The target is large ribosomal subunit protein uL22 from Deltaproteobacteria.

Target sequence: MEASATLRNIRISAKKMGPVLKLVRGRSLNQALAQLRFTPRKGAKILQKVMESARANAFEKQIDVDNLKVKTVFVNKGPTMFRIMTRQRGMAHRIQKRMSHVTVVLED

Starting nanobody, numbered sequentially along the chain: DVQLQESGGGLVQAGGSLRLSCAASGSVFGIYTSGWWRQAPGKEREFVARINDEGRTTLADSVKGRFTISIDSAENTLALQMNRLKPEDTAVYYCFALGFRVYWGQGTQVTVSS

All structures and binding effects described here are computer predictions, not measurements.

The first variant combines T58D in CDR2 with L98F in CDR3. The binder's T58 only grazes the target's E60, while L98 rests against target A56 and F59 and makes a backbone hydrogen bond to R55. The result is a predicted loss, with no reliable binding geometry. Aspartate may be repelled by E60, or the rigid phenyl ring may fit less well than leucine.

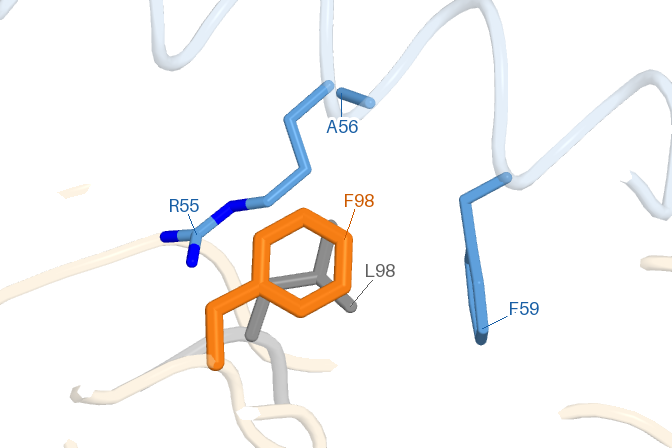
L98F beside target R55, A56 and F59, with the old side chain in gray, the new one in orange and the target's residues in blue. The close-ups each come from a single predicted structure, whose polar contacts are dashed; some don't hold up in repeat predictions, and the text doesn't count them.

Next come F96Y and G99W, both in CDR3. F96 lies against the target's F59, and the backbone of G99 hydrogen-bonds to target R55. This variant comes out behind in the prediction, and its placement is uncertain. Glycine allows backbone shapes that other residues resist, so tryptophan could distort the loop.

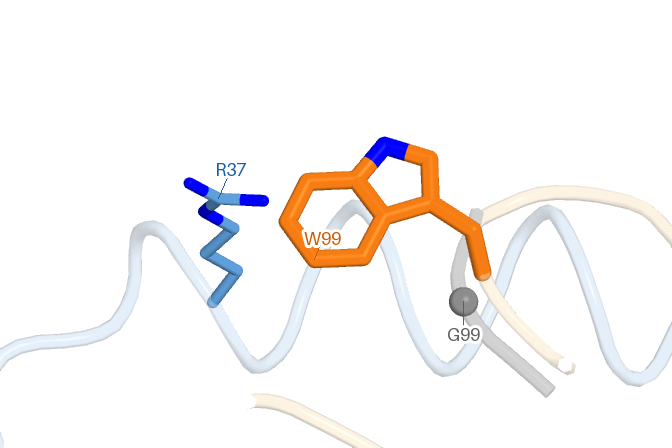
G99W with the target's R37.

E54W replaces a CDR2 glutamate that forms a salt bridge with target K49, and F96V shrinks the ring that meets target F59. Together they give a predicted loss and no trustworthy model of the complex. Giving up both a charge pair and some hydrophobic surface is a plausible cause.

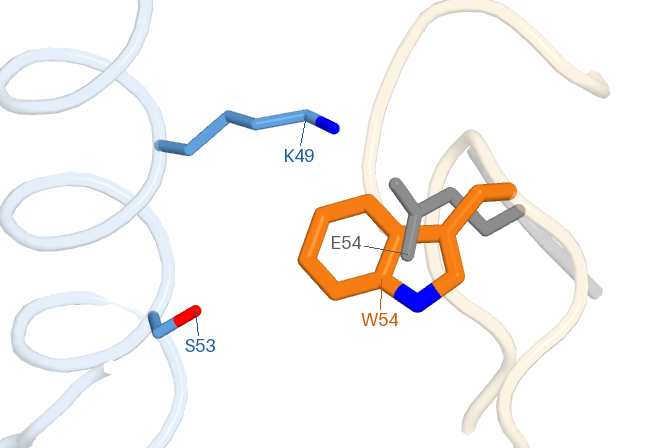
E54W near target K49 and S53.

R50E is paired with F96W, a larger ring at the contact with target F59. The binder's R50, in CDR2, leans on target A56, hydrogen-bonds to its backbone and to N57, and forms a salt bridge with E60. The predicted loss is large, and the binder finds no dependable position. Glutamate cannot donate those hydrogen bonds and would probably repel E60, though the tryptophan may add to the cost.

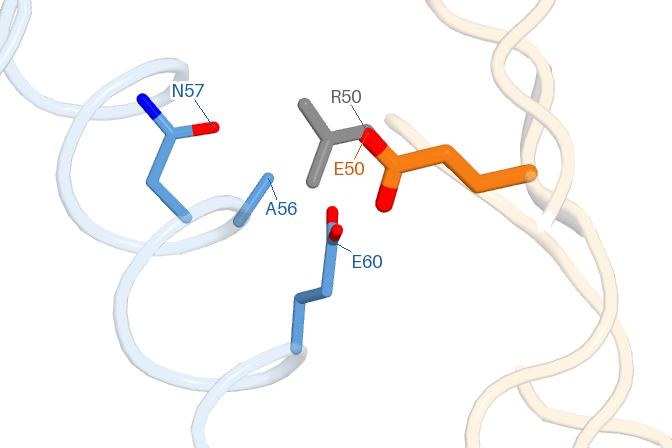
R50E with target A56, N57 and E60, the variant overlaid on the earlier design's pose.

L98W and F100E alter two CDR3 residues, the leucine over target A56 and F59 and a phenylalanine against target R37. The pair falls far behind in the prediction, leaving no clear binding mode. Glutamate might seem a natural partner for R37, but any benefit could be hidden by tryptophan crowding the leucine's site.

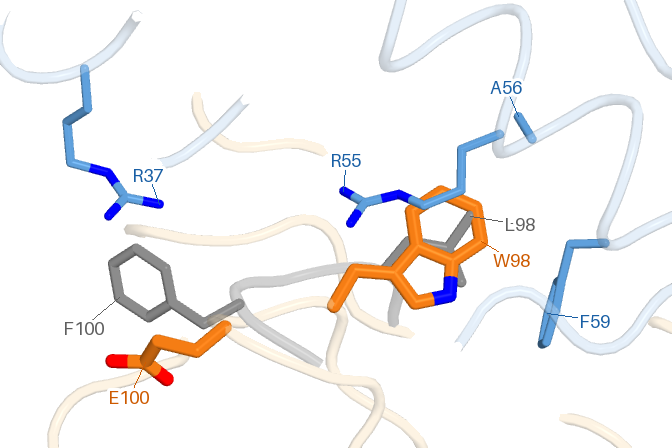
L98W and F100E among target R37, R55, A56 and F59.

R50S, E54K, L98I and F100W arrive together. The original residues reach across the target: R50 to A56, N57 and E60, E54 to K49, L98 to R55, A56 and F59, and F100 to R37. A large predicted loss follows, without a credible docked structure. Serine is probably too short to replace arginine, and lysine would face the like charge of K49, but the effects cannot be separated.

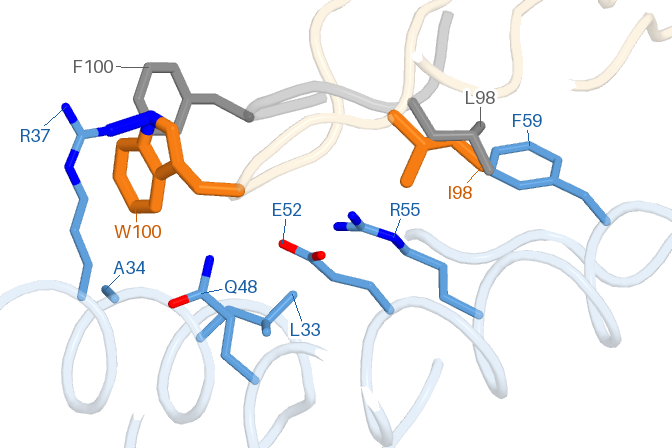
L98I and F100W with nearby target residues, including R37, E52, R55 and F59.

F96V and V102Y move the aromatic ring between two CDR3 positions that both touch target F59. In the prediction this variant lands far behind, with its orientation unresolved. A ring at binder position 102 apparently does not make up for the one removed at 96, and may itself be too bulky.

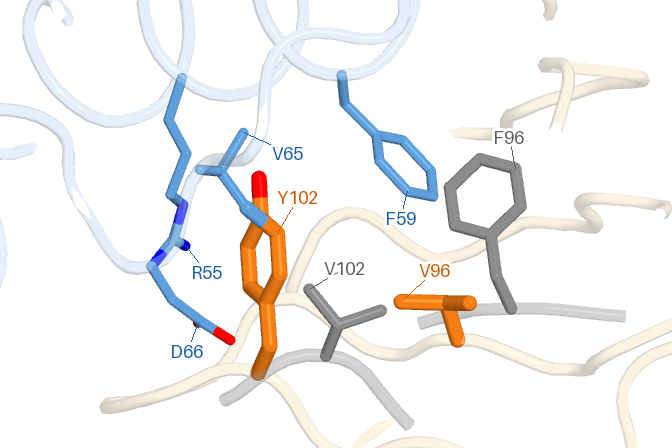
V102Y and F96V around target R55, F59, V65 and D66.

R50N and L98Q put neutral amides in place of the arginine that pairs with target E60 and the leucine that covers target A56 and F59. The outcome is a large predicted loss, and the complex cannot be modelled with confidence. Amides can hydrogen-bond, but they probably replace neither the arginine's reach and charge nor the leucine's nonpolar fit.

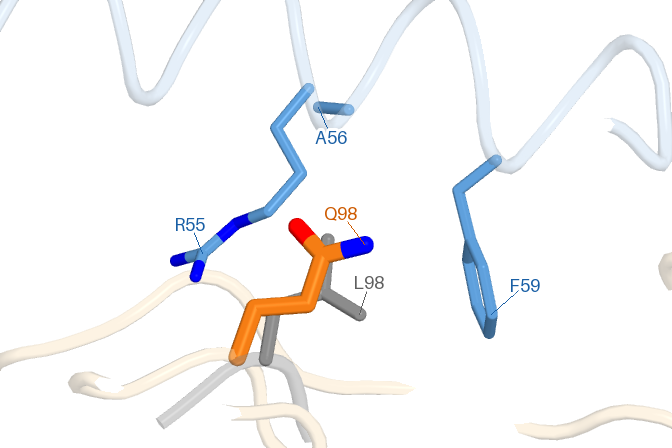
L98Q next to target R55, A56 and F59.

T33H changes a CDR1 threonine that just brushes target A56, while E54D shortens the glutamate paired with target K49. This brings a predicted gain, and the variant becomes the current lead. H33 now sits against the target's E52 and A56. D54 holds no steady contact, and the binder's D53 lies near the like charge of target E52. The histidine may fill space that threonine left open, outweighing the lost salt bridge, though neither mutation is tested alone.

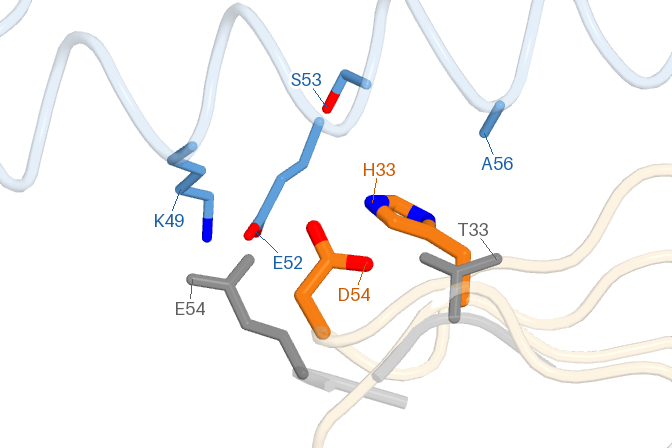
T33H and E54D with target K49, E52, S53 and A56.

On this new lead, H33S trims the ring against target E52 and A56, and F100Y adds a hydroxyl to the one against target R37. The variant comes out far behind in the prediction. Y100 keeps its contact with R37, whereas S33 hardly reaches A56 and no longer meets E52. That points to the missing histidine as the likelier cause.

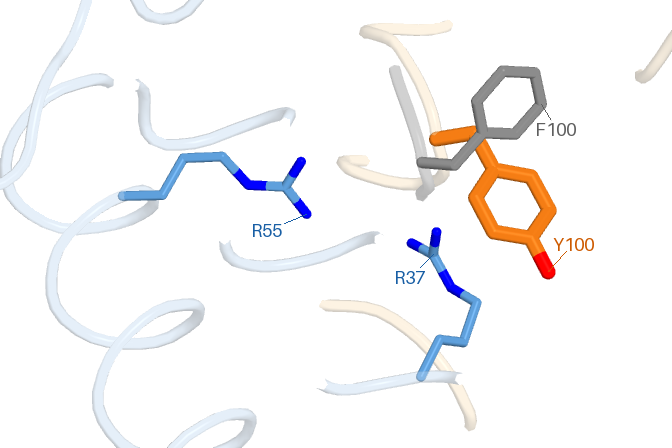
F100Y beside target R37 and R55.

D53R reverses the CDR2 charge near target E52, and F100L replaces the ring against target R37. The predicted loss is large, even though R53 does form a salt bridge with E52. The binder's H33 loses its contact with that glutamate, R50 loses its hydrogen bond to the target's A56 backbone, and L100 only skims target R37 and R55. The new charge pair may come at the expense of more useful neighbouring contacts.

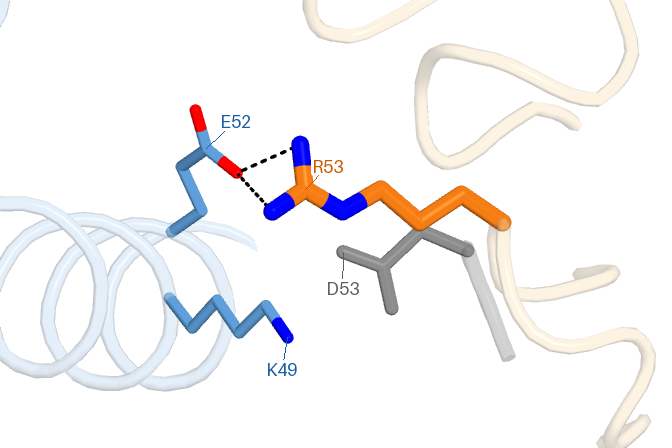
D53R with target K49 and E52.

R50W, D54Q, F96Y and L98M follow. D54 has no lasting contact in the current lead, but R50 engages target A56, N57 and E60, F96 meets F59, and L98 meets R55, A56 and F59. The prediction puts this variant far behind and yields no convincing arrangement. Tyrosine and methionine are fairly conservative choices, so suspicion falls on losing the arginine, without proof.

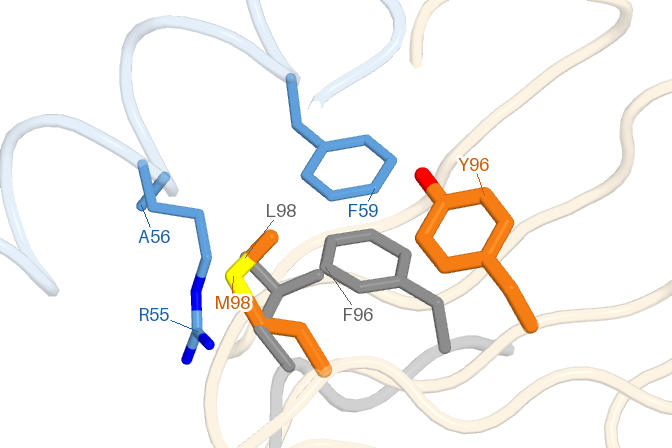
L98M and F96Y near target R55, A56 and F59.

H33K, R50M, F96I and L98F rework residues that between them cover the target's helix from E52 to E60. Here too there is a large predicted loss and no dependable pose. Lysine could in principle pair with target E52, but methionine cannot supply the arginine's polar bonds, and both altered contacts with target F59 change shape.

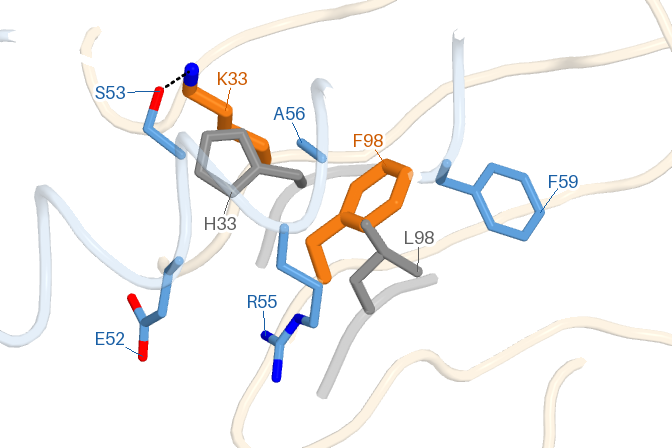
L98F and H33K with target E52, S53, R55, A56 and F59.

F96Y and F100L modify the phenylalanines against target F59 and R37, respectively. They come out behind in the prediction. Y96 still lies against F59, while L100 makes only a glancing contact with R37. The weaker contact may matter, or the new hydroxyl may be poorly suited to a nonpolar patch.

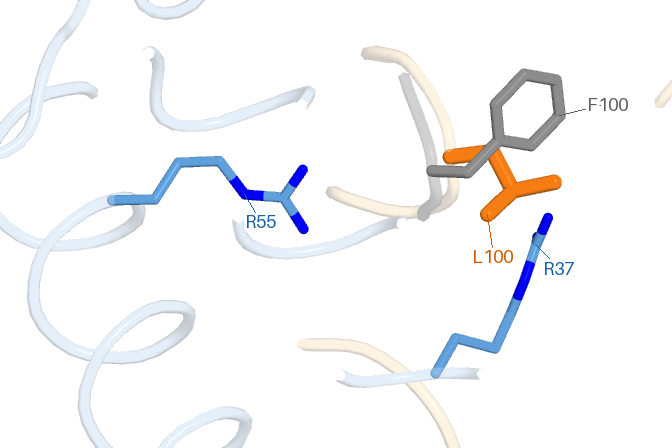
F100L beside target R37 and R55.

The next variant carries V28T and Y32S in CDR1, D53N and F100N. Neither V28 nor Y32 touches the target steadily, D53 is close to the like-charged target E52, and F100 rests on target R37. The set earns a predicted gain and becomes the current lead.

S32 now contacts target E52 and hydrogen-bonds to R55. T28 and N53 make no steady contact, and N100 lightly touches target N30. Elsewhere in the binder, F29 meets target R37 and framework W37 reaches target E60, while L98 loses its backbone bond to R55. The small serine may let CDR1 settle closer, and asparagine at 53 probably relieves repulsion, but the credit belongs to the group.

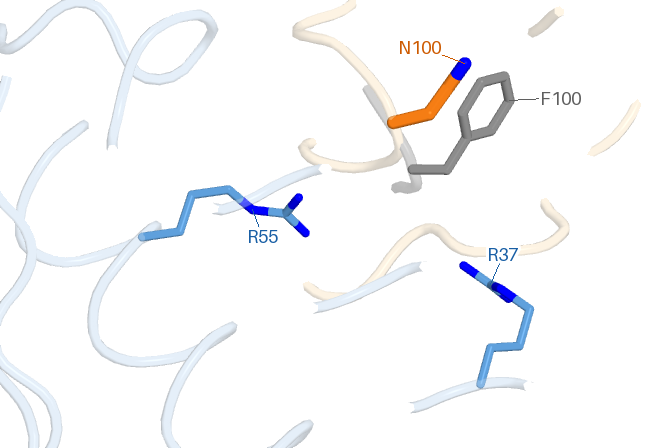
F100N with target R37 and R55.

F29L shrinks the CDR1 ring against target R37, and L98Y enlarges the side chain over target A56 and F59. A large predicted loss results, and the binder shifts. Y98 still touches A56 and F59, but L29 has no steady partner, S32 loses target E52 and R55, and H33 trades E52 for F59. The binder's W37 picks up target I63 and D64. Tyrosine's bulk or the loss of the F29 ring may pull CDR1 from its place.

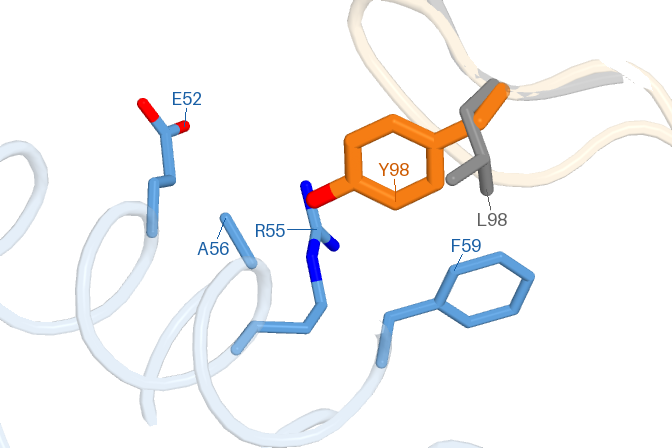
L98Y with target E52, R55, A56 and F59, the earlier binder overlaid on the new pose.

R50Y and L98F place aromatic rings where arginine bonds to target A56, N57 and E60 and leucine lies over A56 and F59. The variant ends up far behind in the prediction, with no well-defined complex. Both residues border A56, so there may be too little room for two rigid rings, and the salt bridge is also removed.

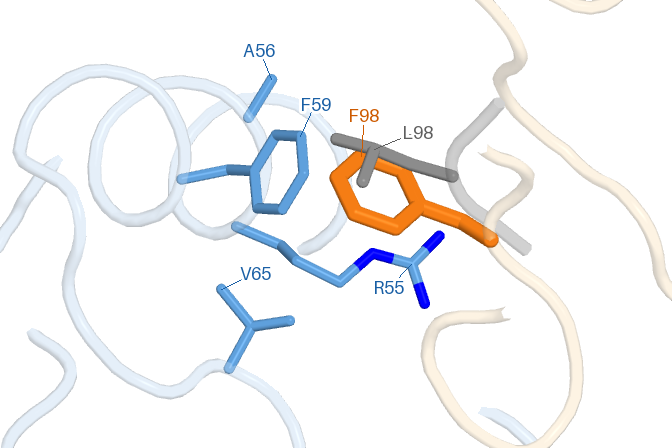
L98F among target R55, A56, F59 and V65.

S34M in CDR1 and N52D in CDR2 change residues with no steady target contact. They come out ahead in the prediction, making this the current lead. Neither new side chain holds a contact either, but the binder's L98 now also nestles against target R55 and V65, while framework R45 loses its backbone hydrogen bond to target Q62. The contacts do not clearly explain the gain, which may reflect an indirect adjustment of the loops.

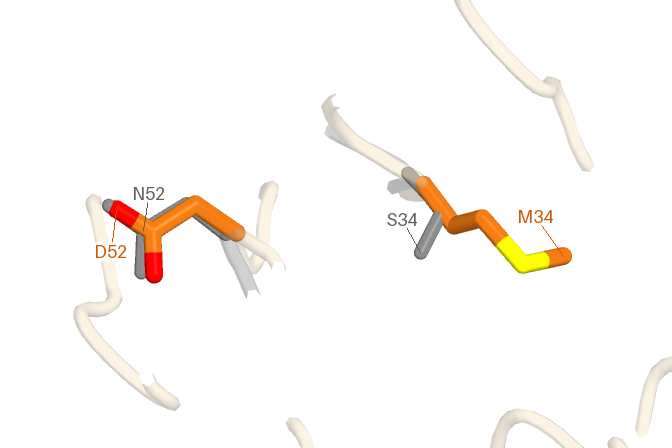
S34M and N52D, with no target residue near enough to be drawn.

F29P replaces a ring that by now only grazes target R37, and R50Y replaces the arginine bonded to target A56, N57 and E60. The result is a predicted loss. P29 has no steady contact. Y50 touches A56 and E60 and hydrogen-bonds to E60, but the salt bridge and the bonds to A56 and N57 are gone. The binder's R45 regains target Q62, while W37 loses E60. Tyrosine seems to be only a partial substitute for arginine, and proline may also constrain CDR1.

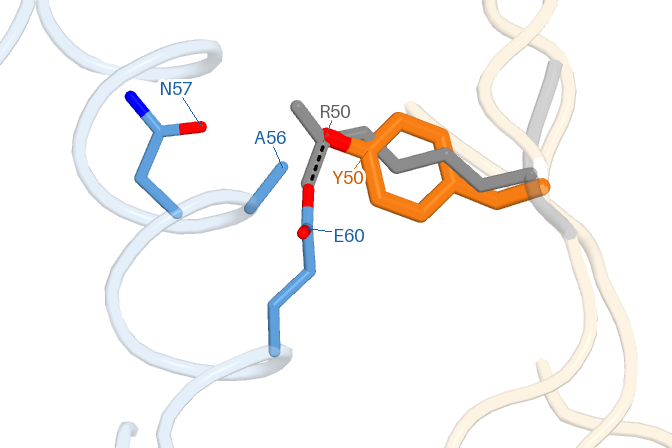
R50Y with target A56, N57 and E60.

The best design overall is therefore the lead that includes S34M and N52D, along with V28T, Y32S, T33H, D53N, E54D and F100N. It comes out far ahead of the starting nanobody in the prediction, with a confidently modelled interface.

Final sequence: DVQLQESGGGLVQAGGSLRLSCAASGSTFGISHMGWWRQAPGKEREFVARIDNDGRTTLADSVKGRFTISIDSAENTLALQMNRLKPEDTAVYYCFALGNRVYWGQGTQVTVSS

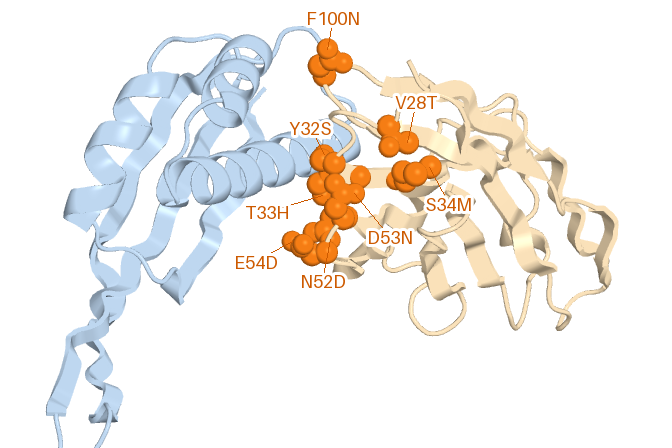
The final complex, with the target in pale blue, the binder in pale orange and the side chains that differ from the start as orange spheres.

The predictions favor a binder that grips the target's helix from K49 to E60. Target F59 is the hydrophobic centre, surrounded by the binder's W37, F96, L98, V102 and W104, with F47 nearby against target E60. Leucine at 98, phenylalanine at 96 and the arginine at 50, which binds target A56, N57 and E60, look worth keeping. Every variant that replaces one of them falls behind, although always with other mutations present.

Around that core, the modelled interface favors a small polar residue at binder position 32 for target E52 and R55, histidine at 33 for E52 and A56, and glycine at 99, whose backbone bonds to R55. Position 100 need not be aromatic, since N100 makes a backbone hydrogen bond to target N30 in the final model. There D54 also forms a salt bridge with target K49, although the binder's R56 brings a like charge close to that lysine.

The predictions argue against bulky rings at binder position 98, against giving up the positive charge at 50, and for a neutral residue at 53. An added salt bridge is no guarantee of a predicted gain when the contacts around it are disturbed.